The target is the phosphotransferase system HPr-like phosphotransfer protein from Bacillaceae.

Target sequence: MKKHMTFTLRNRISAATLMALSHRLKEEKRDVTFTLEQTSINADDTLSLISFFLVAPMNSTISLTCDEEDAEQVLYYVTQTILEENRPMANTSA

Starting binder: NDDDENLSPAEKKWLRGVLKNLEVFIKDVREEARKVKSKKLKRLARDLGKEHERIRSAKGLSRRKVLKLVRKSAKVMIDIAKQAAKEAA

A model of the two together, with the target as the first chain:
């Protein structure tokens, strides 16, 4: 079964974040699809992922689809990467 | 090429958003290149800056042309990703 989630794009997402996300999803073989309007891309394809977020308007609603078994972990990754981009990155001296 | 003599007002707003996204990304790569003292990342940021300027200064752009240039920019950003991952290892 597929799980469908949505989020609003409120901040620009850095390419470093997108590259880390696509790499992680590819390594763990998690099938994640992002959709805006009628354009869908697989998140483990870095070129498609970066192109998708380059053209996505601010405040647009982006849909995310993944296997239900992956949903908890995918949501964690997305929260830690994309949604965290809305917060300042913590500089730690440690 | 099609009937896109000029971008519509909505398309112009969209294009400004695309240019802003590229601008922010270039700044991020330049800062990273400076932090890790990477001449390769600095050169890639310069290449991306050339793509950004090509879009910003272009005349007679259509939506299709913008998307084609965005794909070229994304290819440079992938090279940046590969180089950054290589230097982080």
């Amino acid at each position: 079964m597929k799980k469908h989630m949505t989020f609003t794009l409120r901040n620009r997402i850095s390419a470093a974040t997108l590259m880390a996300l696509s790499h992680r999803l590819k390594e763990e073989k998690r099938d994640v699809t992002f959709t805006l309007e009628q354009t869908s891309i697989n998140a483990d394809d870095t070129l498609s992922l970066i192109s998708f977020f380059l053209v996505a308007p601010m405040n647009s609603t982006i849909s995310l689809t993944c296997d239900e078994e992956d949903a908890e972990q995918v949501l964690y990754y997305v929260t830690q990467t994309i949604l965290e981009e809305n917060r300042p990155m913590a500089n730690t001296s440690a | 090429n099609d009937d896109d003599e000029n971008l519509s007002p909505a398309e112009k707003k969209w294009l400004r958003g695309v240019l802003k996204n590229l601008e922010v990304f270039i700044k991020d790569v330049r800062e990273e290149a400076r932090k890790v003292k990477s001449k390769k990342l600095k050169r890639l940021a310069r290449d991306l800056g050339k793509e950004h300027e090509r879009i910003r200064s272009a005349k007679g752009l259509s939506r299709r042309k913008v998307l084609k240039l965005v794909r070229k920019s994304a290819k440079v950003m992938i090279d940046i990703a590969k180089q950054a991952a290589k230097e982080a290892a």

Every structure and every effect on binding described here came from computer prediction, not from laboratory measurement.

## Round 1: Val18→Pro

We begin with Val18→Pro in the binder's first helix, where valine grazed target Leu54 and Val55. Modelled binding dropped relative to the template, meaning the best design so far. The variant could not be placed reliably on the target, probably because proline lacks a backbone NH and disrupts helices.

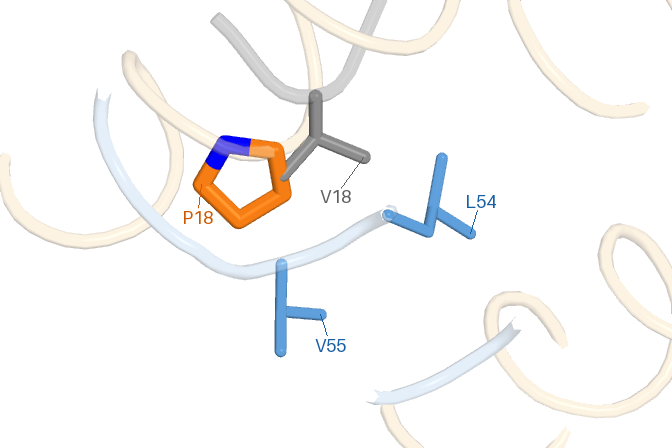
Val18→Pro near target Leu54 and Val55, with the old side chain gray, the new one orange and target residues blue. In every panel, a dashed line is a polar contact in that particular model; the text goes by what most predictions agree on, which may be fewer bonds.

## Round 2: Arg71→Leu

Arg71→Leu, in the binder's third helix, replaced a residue that just reached target Leu47. The variant's predicted binding resembled the template's. Leucine settled against Leu47, but this hydrophobic contact apparently added little.

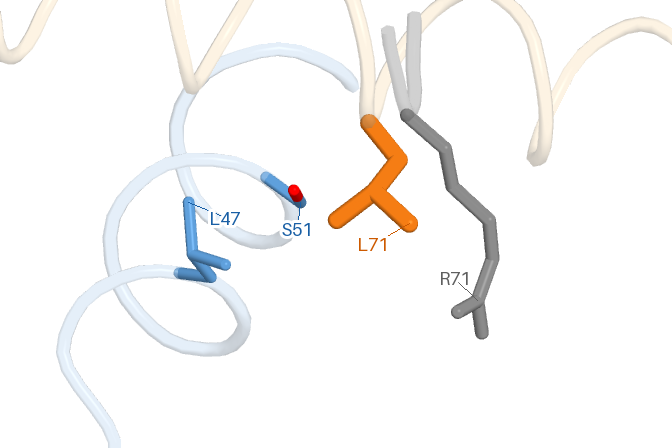
Arg71→Leu beside target Leu47 and Ser51.

## Round 3: Ala81→Gly

Further along that helix, Ala81→Gly removed a methyl group resting against target Met19. The computed outcome was essentially no change. Glycine only brushed Met19, suggesting that the methyl had contributed little.

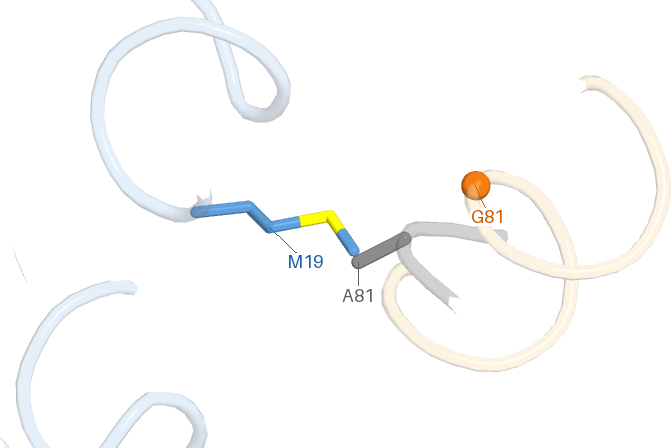
Ala81→Gly beside target Met19.

## Round 4: Positions 14, 25, 78 and 80

Next came Trp14→Met + Phe25→Gly + Ile78→Met + Ile80→Phe. Trp14 had leaned on target Val55 and hydrogen-bonded to its backbone, Phe25 had grazed target Ala15, Ile78 had met target Thr46 and Leu47, and Ile80 had no lasting partner.

Taken together, the mutations appeared to disfavor binding in the model, and the pose became uncertain. Losing the aromatic rings at 14 and 25 may have mattered, but no mutation was isolated.

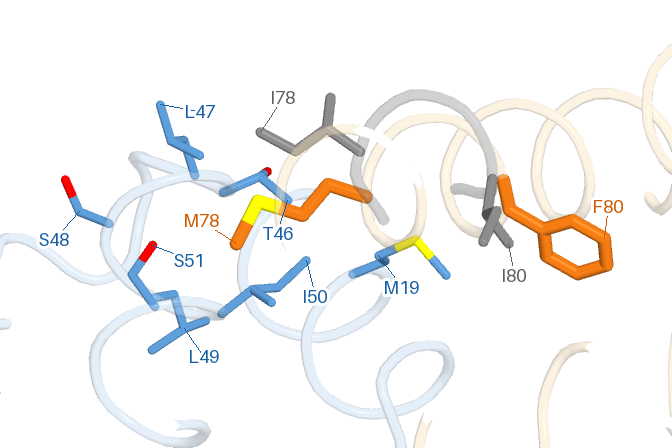
Ile78→Met + Ile80→Phe, overlaid on the earlier pose, near target Met19, Thr46, Leu47 and Ile50.

## Round 5: Glu32→Asp

Glu32→Asp shortened an acidic first-helix residue that had no steady contact with the target. This improved predicted affinity, and the variant became the template. Aspartate made no steady contact either, so the contacts do not explain the gain.

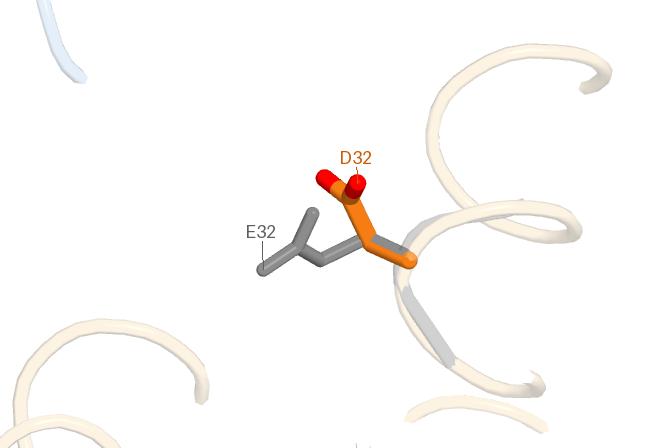
Glu32→Asp, with the old binder overlaid on the new pose and no target residue close enough to draw.

## Round 6: Positions 18, 24, 77 and 82

Consider Val18→Tyr + Val24→Trp + Met77→Tyr + Lys82→Ile. On the target, Val18 had touched Val55, Val24 had touched Arg12, Met77 had lain against Ala15, Ile50 and Leu54, and Lys82 had skimmed Met19.

The set greatly worsened predicted binding and left no trustworthy pose. Three new aromatic rings may have overcrowded the interface, though we cannot blame any one.

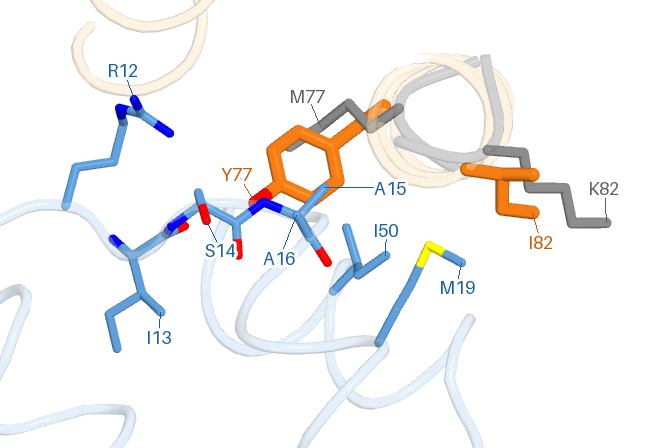
Met77→Tyr + Lys82→Ile, overlaid on the earlier pose, near target Ala15, Met19 and Ile50.

## Round 7: Ala81→Leu

Ala81→Leu was tried where alanine now touched target Ala15 and Met19. Binding rose sharply, per the model, and this became the template.

Leucine kept those partners and added target Ala16. The interface also shifted: binder Phe25 gained target Leu18 and Ile50, while binder Lys75 left target Leu47 and binder Met77 left target Ala15 and Ile50. Leucine probably filled a nonpolar space that alanine and glycine were too small to occupy.

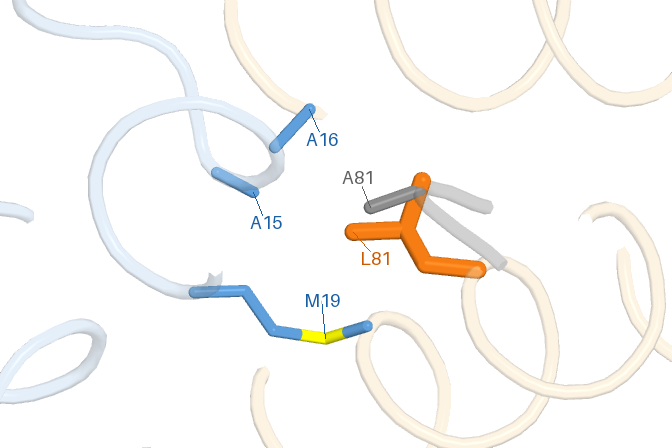
Ala81→Leu beside target Ala15, Ala16 and Met19.

## Round 8: Val24→Ser

Val24→Ser put a small polar group where valine had rested against target Arg12. Predicted binding stayed level with the template's. Serine still touched Arg12, so valine's hydrophobic branches seemed dispensable.

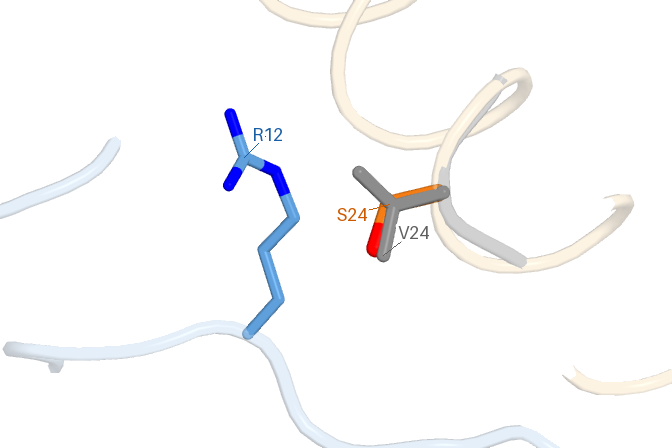
Val24→Ser beside target Arg12.

## Round 9: Positions 24, 25, 71 and 81

Now take Val24→Ile + Phe25→Trp + Arg71→His + Leu81→Tyr. Val24 had touched target Arg12, and Arg71 target Leu47. Phe25 had nestled among target Ile13, Ala15, Leu18, Ile50, Phe53 and Leu54, while Leu81 had covered target Ala15, Ala16 and Met19.

The computed outcome was a large loss. Ile24 and His71 kept their partners, and binder Lys75 regained target Leu47. Trp25 hydrogen-bonded to the Ile13 backbone but lost Phe53, and Tyr81 retained only Met19. Either larger ring may have fitted poorly.

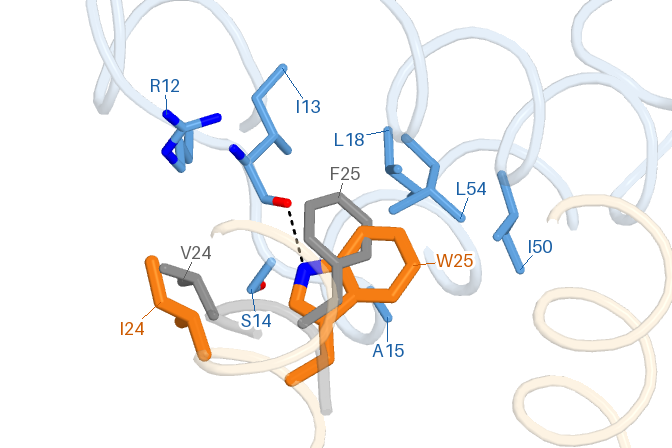
Phe25→Trp + Val24→Ile near target Arg12, Ile13, Ala15, Leu18, Ile50 and Leu54.

## Round 10: Positions 20, 21, 25 and 67

This round combined Lys20→Arg + Asn21→Lys + Phe25→Asn + Leu67→Glu. Lys20 had sat near the like-charged target Arg12. Asn21 had hydrogen-bonded to Arg12 and to the backbone of target Leu54 and Ala56. Phe25 had filled its hydrophobic pocket, and Leu67 had touched target Val55.

As a group, these appeared to disfavor binding in the prediction. Lys21 kept the backbone bonds but lost Arg12, Asn25 only skimmed the pocket, and Arg20 and Glu67 had no steady partners. Binder Val70, Ala74 and Met77 also lost contacts. Polar side chains probably suited this greasy surface poorly.

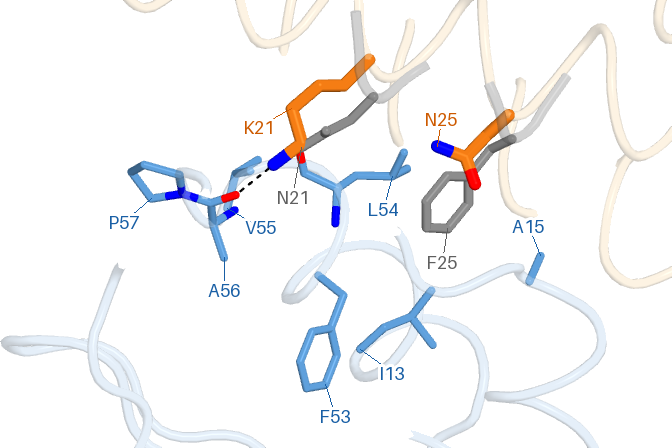
Phe25→Asn + Asn21→Lys near target Ile13, Ala15, Phe53, Leu54 and Ala56.

## Round 11: Positions 6, 24, 45 and 57

Here we had Asn6→Gly + Val24→Ser + Ala45→Val + Ser57→Lys. Val24 had touched target Arg12, while Asn6, in a loop, and Ala45 and Ser57, in the second helix, had no steady target contacts.

The combination improved predicted affinity, and all four mutations entered the template. Ser24 merely grazed Arg12, and the others still had no partners. Binder Phe25 gained target Ser14, and binder Met77 regained target Ala15. The effect may have been indirect, and we cannot credit one mutation, especially as Val24→Ser alone had been neutral.

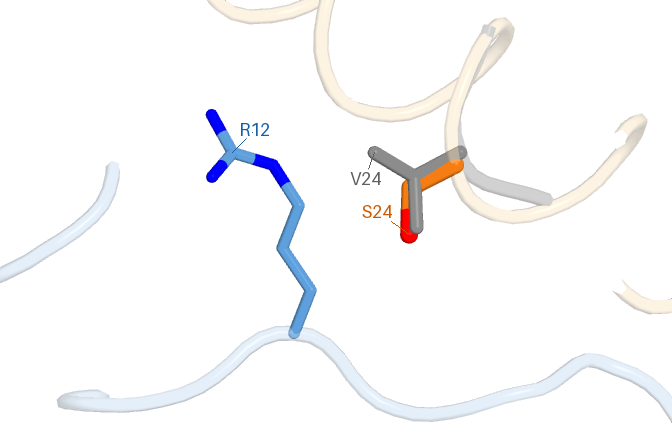
Val24→Ser, one of this round's mutations, beside target Arg12.

## Round 12: Lys82→Glu

Consider Lys82→Glu, a charge reversal at a residue lying against target Met19. It left modelled binding about the same. Glutamate also touched Met19, presumably because either side chain's carbon stem could serve.

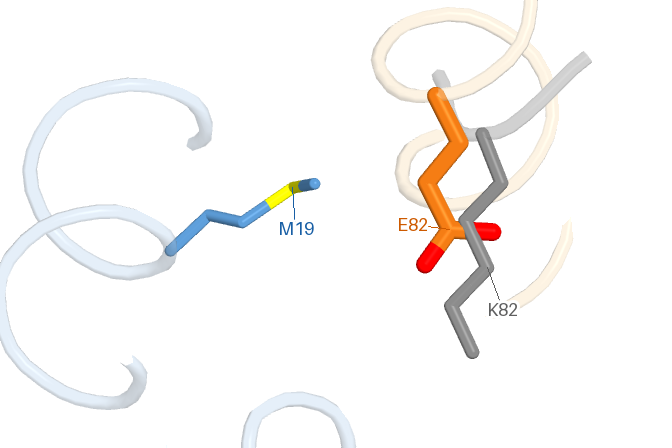
Lys82→Glu beside target Met19.

## Round 13: Lys72→Ala

Lys72→Ala was tried at a third-helix position with no lasting target contact. Binding held steady, per the model. Alanine likewise found no partner, which probably explains the tolerance. Elsewhere, binder Ser24 closed on target Arg12 and binder Met77 left target Ala15.

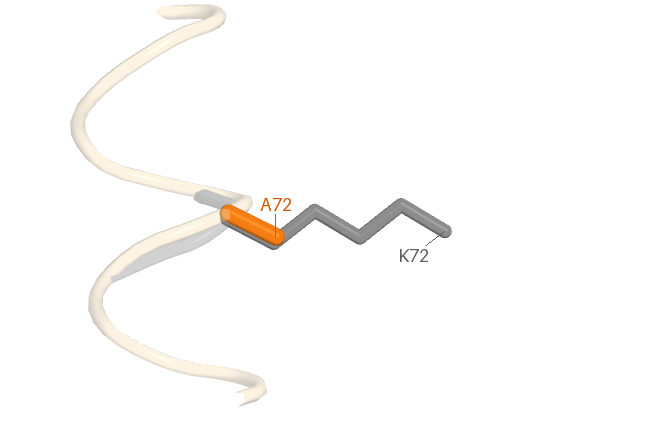
Lys72→Ala, with no target residue close enough to draw.

## Round 14: Glu31→Lys

Glu31→Lys reversed a first-helix charge that had no steady partner on the target. The variant's predicted binding resembled the template's. Lysine also stayed clear, so charge here seemed unimportant.

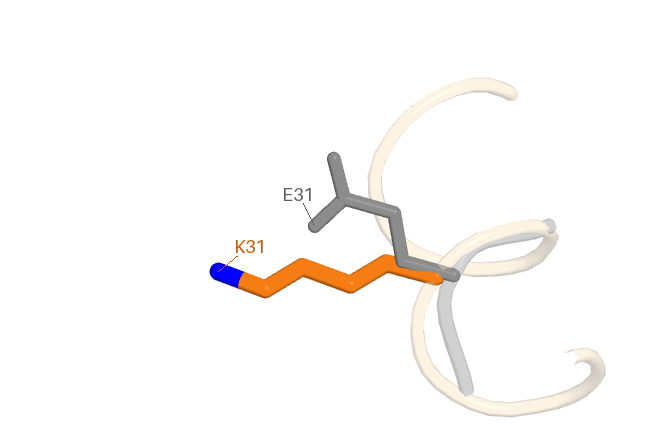
Glu31→Lys, with no target residue near enough to show.

## Round 15: Leu81→Phe

Leu81→Phe placed a ring where leucine had covered target Ala15, Ala16 and Met19. The computed outcome was a large loss.

Phenylalanine kept those same partners, so we must look further away. Binder Asn21 lost its hydrogen bonds to target Arg12 and the Ala56 backbone, and binder Asp28 lost target Ser14. The bulky ring probably nudged the binder out of register, which would also fit the tyrosine variant in round 9.

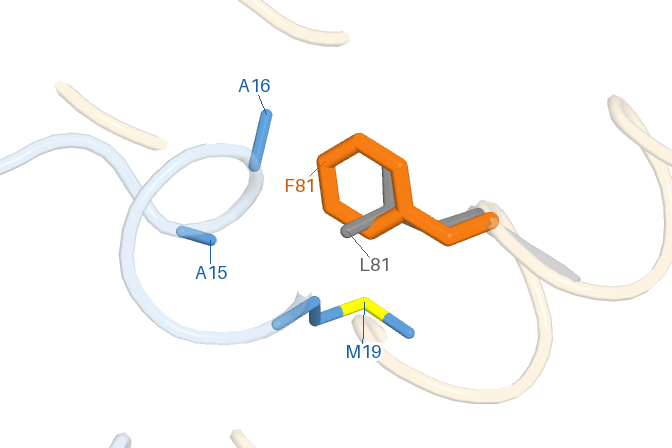
Leu81→Phe beside target Ala15, Ala16 and Met19.

## Round 16: Lys20→Glu

Lys20→Glu changed a residue that only brushed target Arg12. Taken on its own, it appeared neutral for predicted binding. Glutamate did form a salt bridge with Arg12, but such pairs often gain little when water competes for both charges, as it may have here.

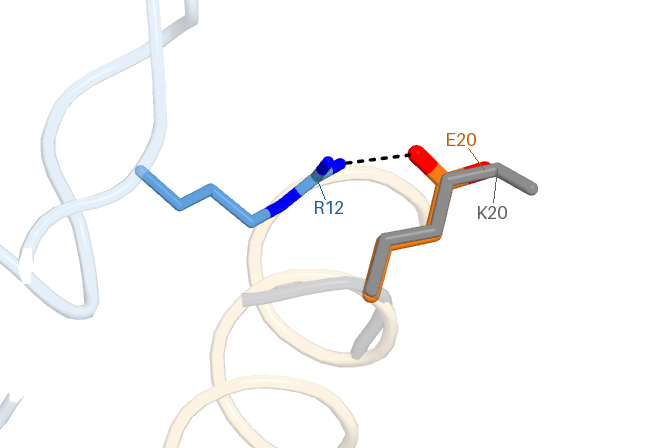
Lys20→Glu beside target Arg12.

## Round 17: Positions 17, 18, 25 and 78

Next was Gly17→Asp + Val18→Ile + Phe25→Ile + Ile78→His. Gly17 had no steady partner, Val18 had touched target Val55, Phe25 had occupied its pocket, and Ile78 had met target Thr46, Leu47 and Ile50.

The set greatly weakened predicted affinity. Asp17 found no partner and Ile18 kept Val55, but Ile25 only grazed Leu54 and His78 retained just Thr46. Binder Ala74 gained target Ser51, while binder Asn21, Asp28 and Met77 lost contacts. Thinner hydrophobic packing at 25 and 78 was a likely cause, though neither was isolated.

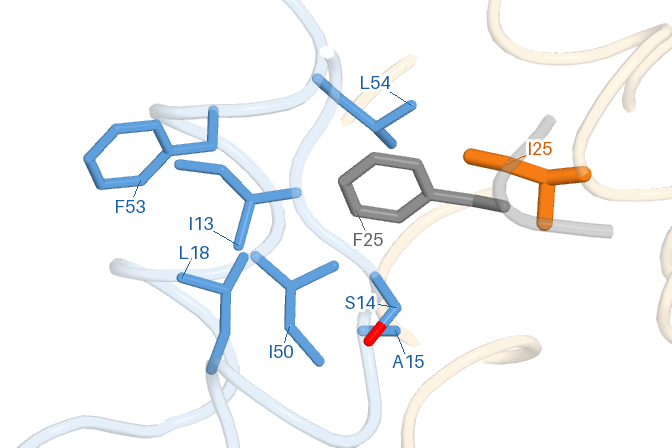
Phe25→Ile near target Ile13, Ser14, Ala15, Leu18, Ile50, Phe53 and Leu54.

## Round 18: Positions 21, 28, 71 and 78

Consider Asn21→Gln + Asp28→Glu + Arg71→Asp + Ile78→Phe. On the target, Asn21 had hydrogen-bonded to Arg12 and the Leu54 and Ala56 backbone, Asp28 had touched Ser14, Arg71 had touched Leu47, and Ile78 had met Thr46, Leu47 and Ile50.

These mutations greatly worsened modelled binding, and no dependable pose emerged. A longer amide at 21 or a ring at 78 may have spoiled the fit, but their effects could not be separated.

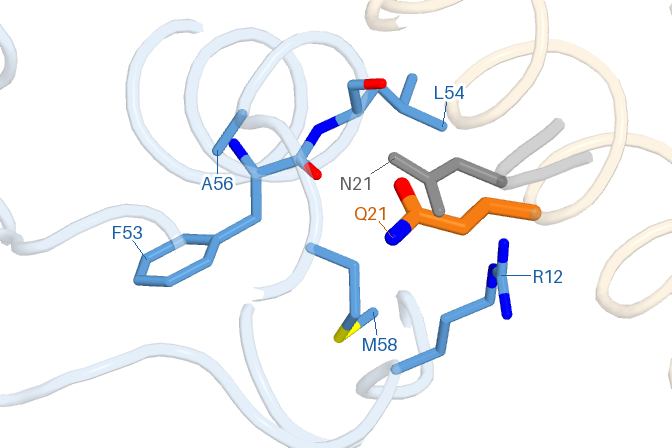
Asn21→Gln, overlaid on the earlier pose, near target Arg12, Phe53, Leu54 and Ala56.

## What this target wants

The best design was the round 11 template, carrying Asn6→Gly + Val24→Ser + Glu32→Asp + Ala45→Val + Ser57→Lys + Ala81→Leu. It had a confidently modelled interface and far better predicted binding than the start.

Final binder: NDDDEGLSPAEKKWLRGVLKNLESFIKDVREDARKVKSKKLKRLVRDLGKEHERIRKAKGLSRRKVLKLVRKSAKVMIDILKQAAKEAA

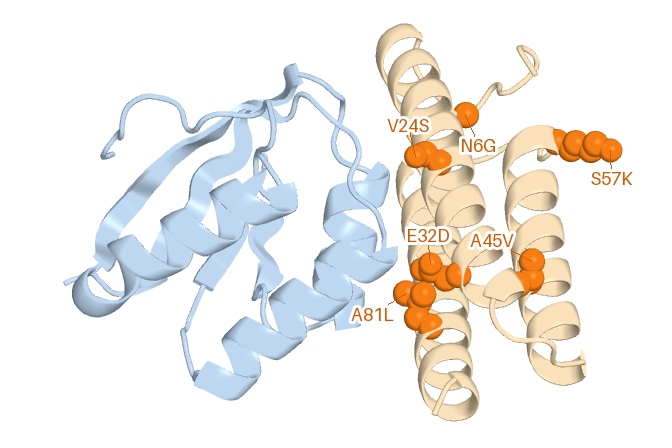
The final complex, with the target pale blue, the binder pale orange and side chains that differ from the start as orange spheres.

The predictions favored a mostly hydrophobic face built from the binder's first and third helices. The clearest preference was leucine at 81, against target Ala15, Ala16 and Met19: alanine seemed too small and phenylalanine too bulky.

They also favored keeping Phe25 in the pocket around target Leu18, Ile50 and Phe53, branched Ile78 against target Thr46, Leu47 and Ile50, and the short amide of Asn21 for its hydrogen bonds, although these were only changed within groups. Binder Trp14, Val18, Leu22, Leu67, Val70 and Met77 supplied nonpolar cover for target Leu54 and Val55, with Trp14 adding a backbone hydrogen bond.

Binder positions 20, 24, 31, 71, 72 and 82 tolerated the single changes tried, and a new salt bridge brought no clear predicted gain. The models argued against proline in the first helix and aromatic rings at 81 and, less directly, against crowding the interface or making its hydrophobic core polar.